Interviewer: The target is a bacterial carrier domain-containing protein: MHDQLLALITGVVEELNERRSEKIPTEDLPGVVLYGDAGVFDSMHLVNFLALVEEALEDEFDVEISLTSEKAVSRRVSPFSSVRRLIDFIDEEMRLAAAS

The starting binder is an antibody Fv: VH: QVQLVQSGAEVKKPGSSVKVSCKSSGGNFRYFIFSWVRQAPGQGLDWMGGILPRRGYTAYAQKFQGRVTISADIFSNTAYMELNSLTSEDTAVYFCARDSTGDDDEYSEVWGQGTTVTVSS VL: QSALTQPPAVSGTPGQRVTISCSGSDSIINTYGVNWYQQFPGTAPKLLIYSNNKRPSVVPDRFSGSKSGTSASLAISGLQSEDEAEYYCAAIGILPYPTVFGGGTQLTVL

In silico complex, binder last:
């Protein structure tokens, strides 16, 4: 699942990079910080990115997961501190959705 | 060109409700985030809430929770704010604001002209 | 979360550099991006600075923003009489978390 989620997020980042003047680095994508002082996104760009990821998850895996839910933002370690952390959060949420 | 047009001024009685519209033109409505901000006479800016129409996600400031409903109609390109149980303290100018990521990494923000709501007996 | 605190007023003379501060808790200032807005009487606010220090292309480069510790700052260099306005900081939340405005700062030129 981790490799599939990384590929999905890479695709979203590559789509965004077609139009960005400052490219999001993809060489070590799991280490990229999404939000915060070192983050590639401001709040509004982050929300748009997360919406794109949510739609890609629905398209590829037929799951409905909110990445801006209280569960996501209340975690001790933010899922937006890195792409790796976001993947870990999505993987957990997908497992929970499959159990319900 | 005017990108956000709000509905006209309203005079309301205490206890009633008001629904303000914000019609968006230009760009793709689904990629915008809409916010509602009010300003009472002589006071600062007071964020009420926002919506991401693409996903239907909303957020509300705690002081308005339970009294405000923010919605959007993708087919009419219009965002709405409804405030219930009005008191004279709700007399203010109500602004909508539209935030867009655009097609690149630029941050675009547009504000409506404001809608004056006067609550008086 | 804590409200954002701004001085109620600042003043300067034409040509000077002025700063307007915006203070909050570590959780607000270090977590959220800070925007700055200019508002003239009877008009909607105008975005000056987003994401702490980024400036929209239409905003003159004499406006700049910064963040350090628990404080954010707006700096206006080469102060002009038309800069007399109300200035607001805002911490921009990620849905479902709200945006928070500071109380505003009236800038007087002279």

Where do they meet?

Designer: Mainly along the target's helical stretch from Ser43 to Glu58, with hydrophobic Met44 and Val47 and acidic Glu54, Glu55 and Glu58. Arg19, Tyr35 and Asp42 also take part. Every structure and binding outcome here is a prediction from a modelled interface, not a measurement. Numbering is sequential along each chain; binder residues carry VH or VL, and the rest are the target's.

Interviewer: VL Tyr50, in the framework, grazes Asp42. What does Tyr50Asp do?

Designer: The design ranks far lower than the start, which remains the incumbent. The aspartate sits against Asp42, so repulsion between like charges is the likely cause.

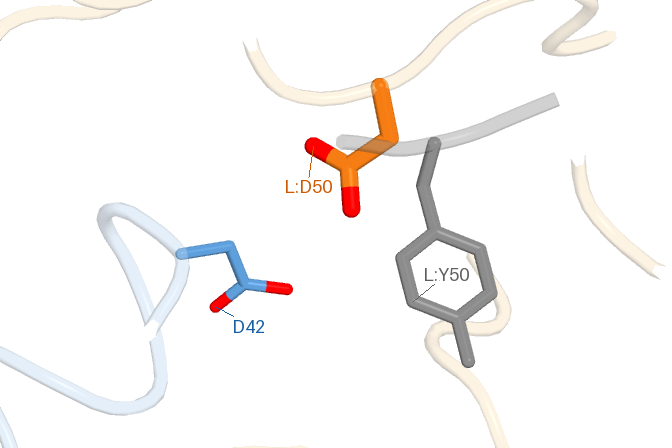
VL Tyr50Asp beside Asp42, with the old side chain gray, the new one orange and the target's residues blue. The close-ups each come from a single predicted structure, whose polar contacts are dashed; some don't hold up in repeat predictions, and the text doesn't count them.

Interviewer: VH Leu52, in CDR-H2, rests on Val47. What about Leu52Asn?

Designer: That is expected to hurt. Asparagine makes no lasting contact, probably because a polar amide is a poor partner for valine.

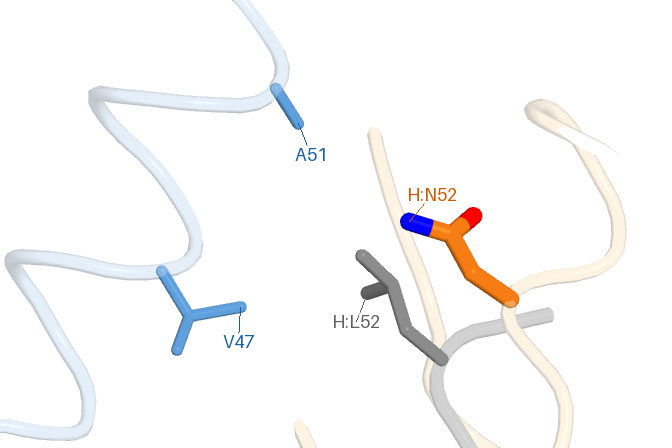
VH Leu52Asn with Val47 and Ala51.

Interviewer: VH Thr101, in CDR-H3, touches Met44, His45 and Asn48, hydrogen bonding to the latter two. VL Leu95, in CDR-L3, skims Val47 and Thr68. Suppose we combine VH Thr101Ile and VL Leu95Phe?

Designer: Predicted affinity holds about level, so the incumbent stays. The isoleucine keeps Met44 and His45 but loses the hydrogen bonds, while the phenylalanine meets Val47. Gains and losses may cancel.

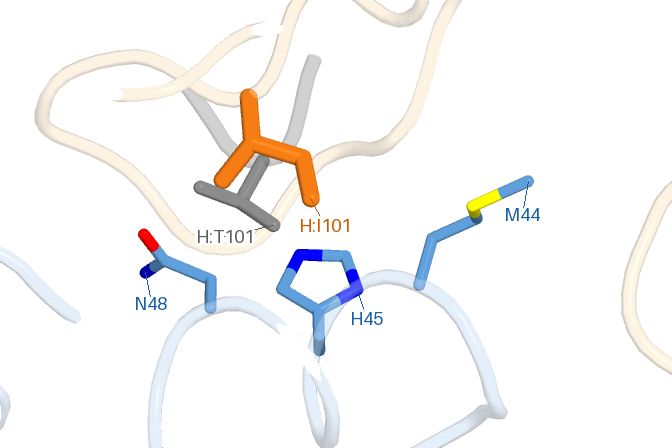
VH Thr101Ile with Met44, His45 and Asn48.

Interviewer: And VL Tyr32Lys, in CDR-L1, where the tyrosine brushes Tyr35?

Designer: It is predicted to be harmless, but brings no gain and is not kept. Lysine stays equally peripheral.

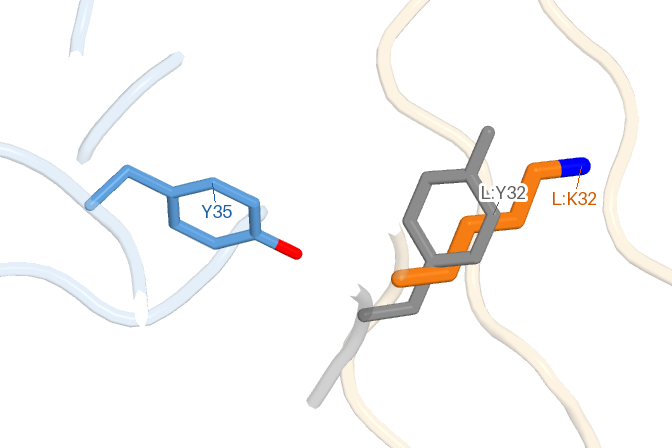
VL Tyr32Lys near Tyr35.

Interviewer: In CDR-H3, VH Asp103 forms a salt bridge with Arg19. VH Asp105 touches Arg20 and hydrogen bonds to Ser21 and the Glu22 backbone, close to Glu22's like charge. How do Asp103Asn and Asp105Pro fare together?

Designer: They rank lower. Both new residues make only glancing contact. Losing the salt bridge and hydrogen bonds could explain it, though I cannot divide the blame.

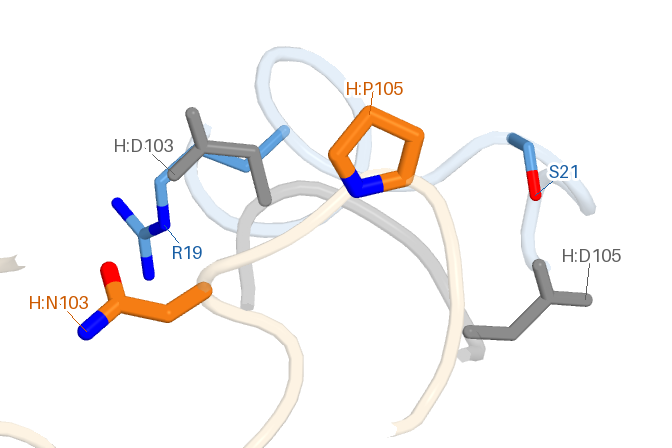
VH Asp103Asn and Asp105Pro with Arg19 and Ser21, the old binder laid onto the new pose.

Interviewer: VH Arg54, in CDR-H2, pairs with Glu55, hydrogen bonds to Asn48 and lies against Ala51 and Leu52. What happens with Arg54Gln?

Designer: Predicted affinity decreases. Glutamine still touches Ala51 and hydrogen bonds to Glu55, but the charge pairing and the Asn48 bond go, and both may matter.

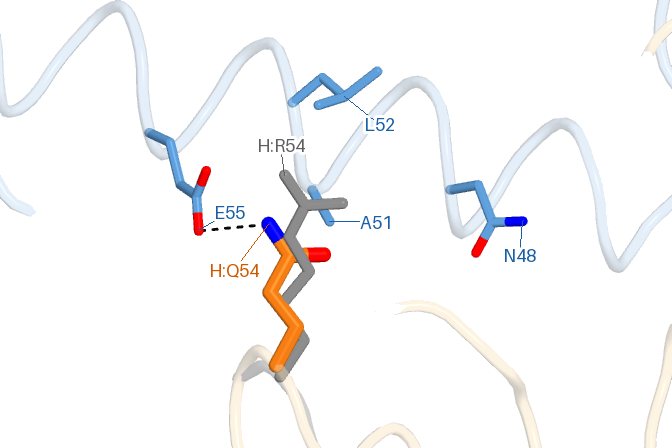
VH Arg54Gln with Asn48, Ala51, Leu52 and Glu55.

Interviewer: VL Gly33, in CDR-L1, bonds to Tyr35 through its backbone. What of Gly33Glu?

Designer: It ranks higher and becomes the incumbent. Glutamate lies against Tyr35 and Asp42 and hydrogen bonds to both the side chain and backbone of Ser43. Those bonds, which need a side chain glycine lacks, plausibly outweigh having another acid near Asp42.

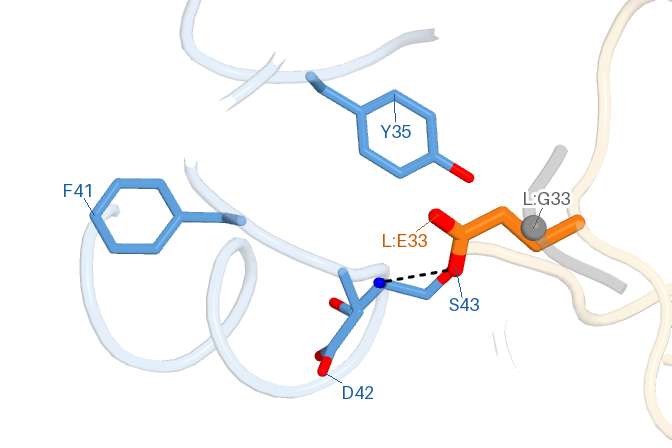
VL Gly33Glu with Tyr35, Phe41, Asp42 and Ser43.

Interviewer: VH Leu52 still contacts Val47, and VH Tyr107, in CDR-H3, contacts Asp42 and Met44. What if we make Leu52Phe and Tyr107Arg?

Designer: The pair is expected to help, and both join the incumbent. Phenylalanine covers Ala51 as well as Val47, while arginine forms a salt bridge with Asp42 and still touches Met44. Wider hydrophobic cover or complementary charge could each contribute, despite the loss of a salt bridge between VH Arg30 and Glu55.

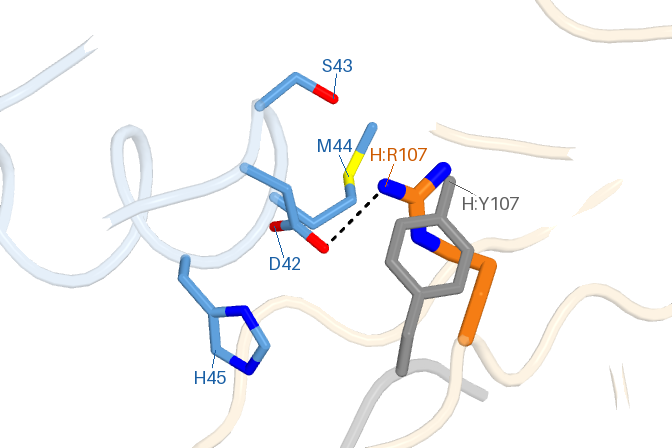
VH Tyr107Arg with Asp42, Ser43, Met44 and His45.

Interviewer: Take that VH Arg107, on Asp42 and Met44, and VH Ile33, which sits in CDR-H1 against Met44 and Val47. How do Ile33Tyr and Arg107Phe compare?

Designer: Together they are predicted to be harmful. Both rings touch Met44, but the Asp42 salt bridge and this Val47 contact disappear, and VH Arg54 loses Asn48 and Ala51. Either replacement could be responsible.

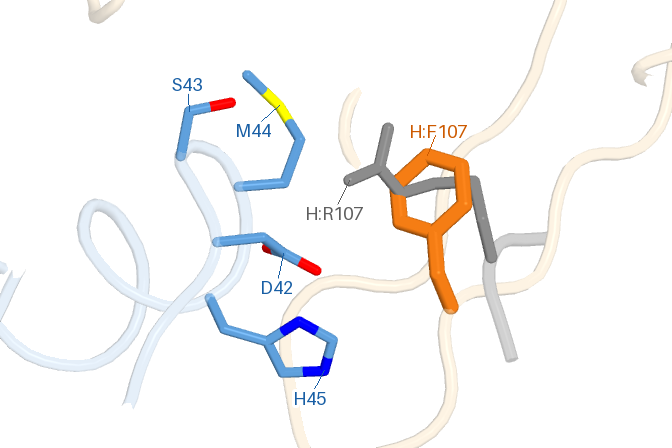
VH Arg107Phe with Asp42, Ser43, Met44 and His45.

Interviewer: VH Phe52 spans Val47 and Ala51, while VH Ser100, in CDR-H3, hardly reaches Met44. What about Phe52Leu with Ser100Asn?

Designer: That design ranks lower. Leucine gives up Ala51, and asparagine merely brushes His45. This fits a preference for the larger hydrophobic residue at VH 52, although the second replacement prevents a clean test.

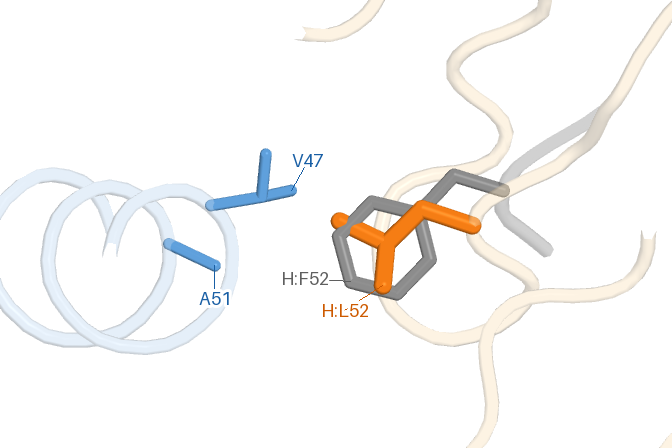
VH Phe52Leu with Val47 and Ala51.

Interviewer: VH Arg54 now contacts Asn48, Ala51 and Glu55. What does Arg54Lys do?

Designer: It is expected to hurt. Lysine keeps the Glu55 salt bridge but loses Asn48 and Ala51, so charge alone seems insufficient. Like glutamine, it misses the Asn48 bond that arginine's long, branched tip can make while pairing with Glu55.

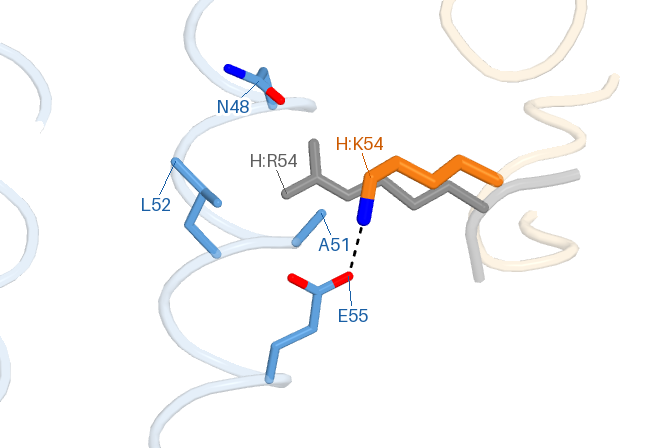
VH Arg54Lys with Asn48, Ala51, Leu52 and Glu55.

Interviewer: VH Pro53, in CDR-H2, has no stable target contact, and VL Leu95 now bonds to Thr68 through its backbone. How about VH Pro53Val with VL Leu95Phe?

Designer: Predicted affinity increases, making this the incumbent. The valine makes no firm contact either, and the phenylalanine only skims Val47 and Thr68, so their own contacts don't explain the gain. Elsewhere, VL Glu33 gains a hydrogen bond to Tyr35, VL Ile94 meets Phe80 and VH Thr101 meets Asn48. The loops may settle differently, but neither replacement can be credited alone.

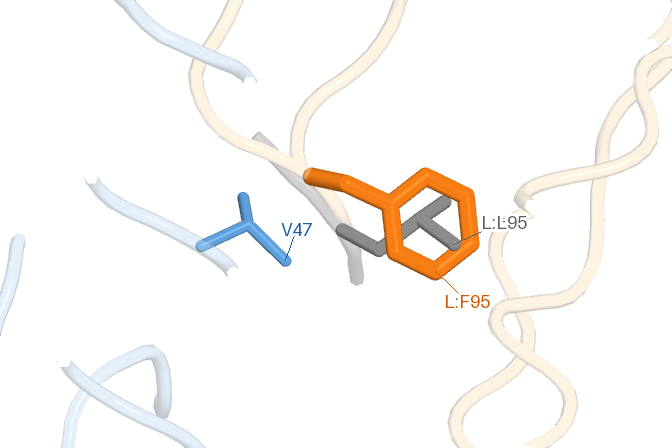
VL Leu95Phe near Val47.

Interviewer: VH Gly102, in CDR-H3, lightly touches His45. And Gly102Asp?

Designer: The ranking hardly moves, and the incumbent stands. Aspartate forms a salt bridge with Arg19, but VH Asp104 and VH Asp105 lose hydrogen bonds to His45 and Ser21, perhaps offsetting it.

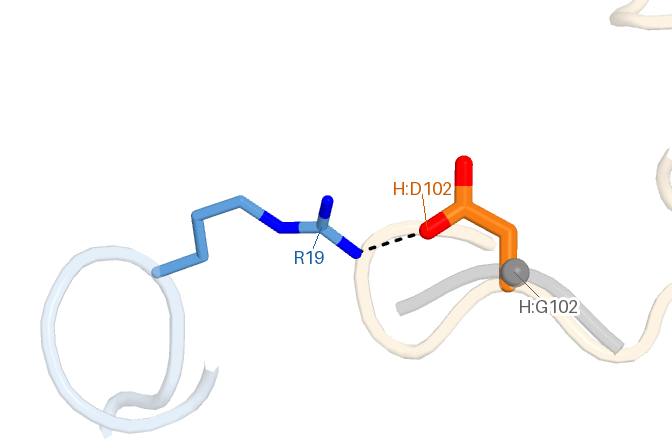
VH Gly102Asp with Arg19.

Interviewer: What about VL Ile28Leu, at a CDR-L1 position with no consistent target contact?

Designer: It is predicted to be neutral and is left out. Leucine is chemically similar and also stays clear of the target.

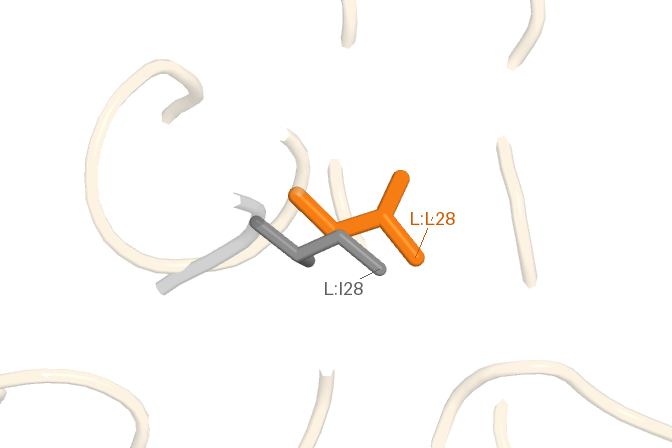
VL Ile28Leu, with no target residue close enough to draw.

Interviewer: In CDR-L3, VL Ile92 grazes Tyr35 and Ser43, and VL Ile94 nestles against Tyr35, Leu46 and Phe80. What do Ile92Leu and Ile94Arg give?

Designer: A design that ranks lower. Leucine just brushes Tyr35, while arginine keeps the old partners and adds Val73. Placing a charge among these largely hydrophobic residues is a plausible cost, though it isn't isolated.

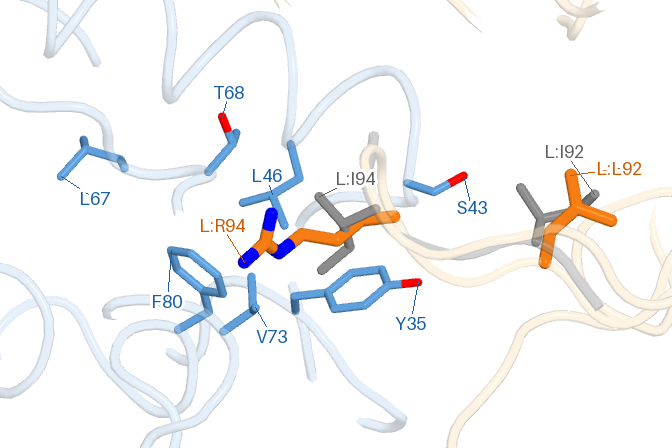
VL Ile92Leu and Ile94Arg with Tyr35, Ser43, Leu46, Val73 and Phe80.

Interviewer: Which design is best overall?

Designer: The one carrying VH Leu52Phe, Pro53Val and Tyr107Arg with VL Gly33Glu and Leu95Phe. It ranks far higher than the start, with a confidently modelled interface: VH: QVQLVQSGAEVKKPGSSVKVSCKSSGGNFRYFIFSWVRQAPGQGLDWMGGIFVRRGYTAYAQKFQGRVTISADIFSNTAYMELNSLTSEDTAVYFCARDSTGDDDERSEVWGQGTTVTVSS VL: QSALTQPPAVSGTPGQRVTISCSGSDSIINTYEVNWYQQFPGTAPKLLIYSNNKRPSVVPDRFSGSKSGTSASLAISGLQSEDEAEYYCAAIGIFPYPTVFGGGTQLTVL

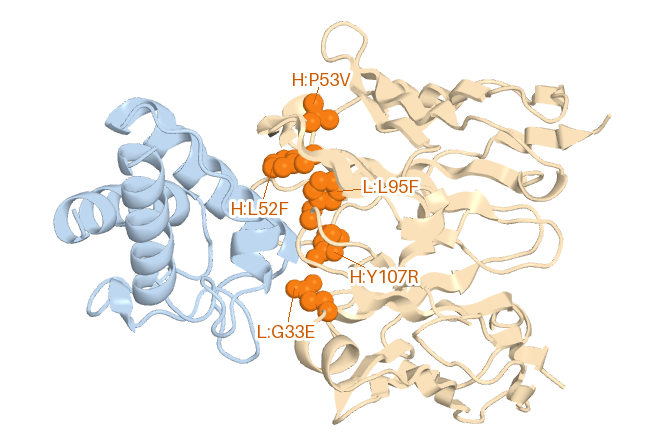
The whole final complex, with the target pale blue, the binder pale orange and side chains that differ from the start as orange spheres.

Interviewer: So what does this target want from a binder?

Designer: The predictions most directly favor glutamate at VL 33 to hydrogen bond with Ser43, arginine at VH 54 to link Asn48 and Glu55, and a hydrophobic residue at VH 52 over Val47, probably phenylalanine to reach Ala51 too. Paired replacements suggest arginine at VH 107 for Asp42, aspartates at VH 103 and 105 for Arg19 and Ser21, and isoleucine at VL 94 against Tyr35, Leu46 and Phe80. VH Arg55 also pairs with Glu54 and Glu58, though it is never varied.

The predictions argue against aspartate at VL 50 beside Asp42, asparagine at VH 52, glutamine or lysine at VH 54 and, less certainly, a positive charge at VL 94.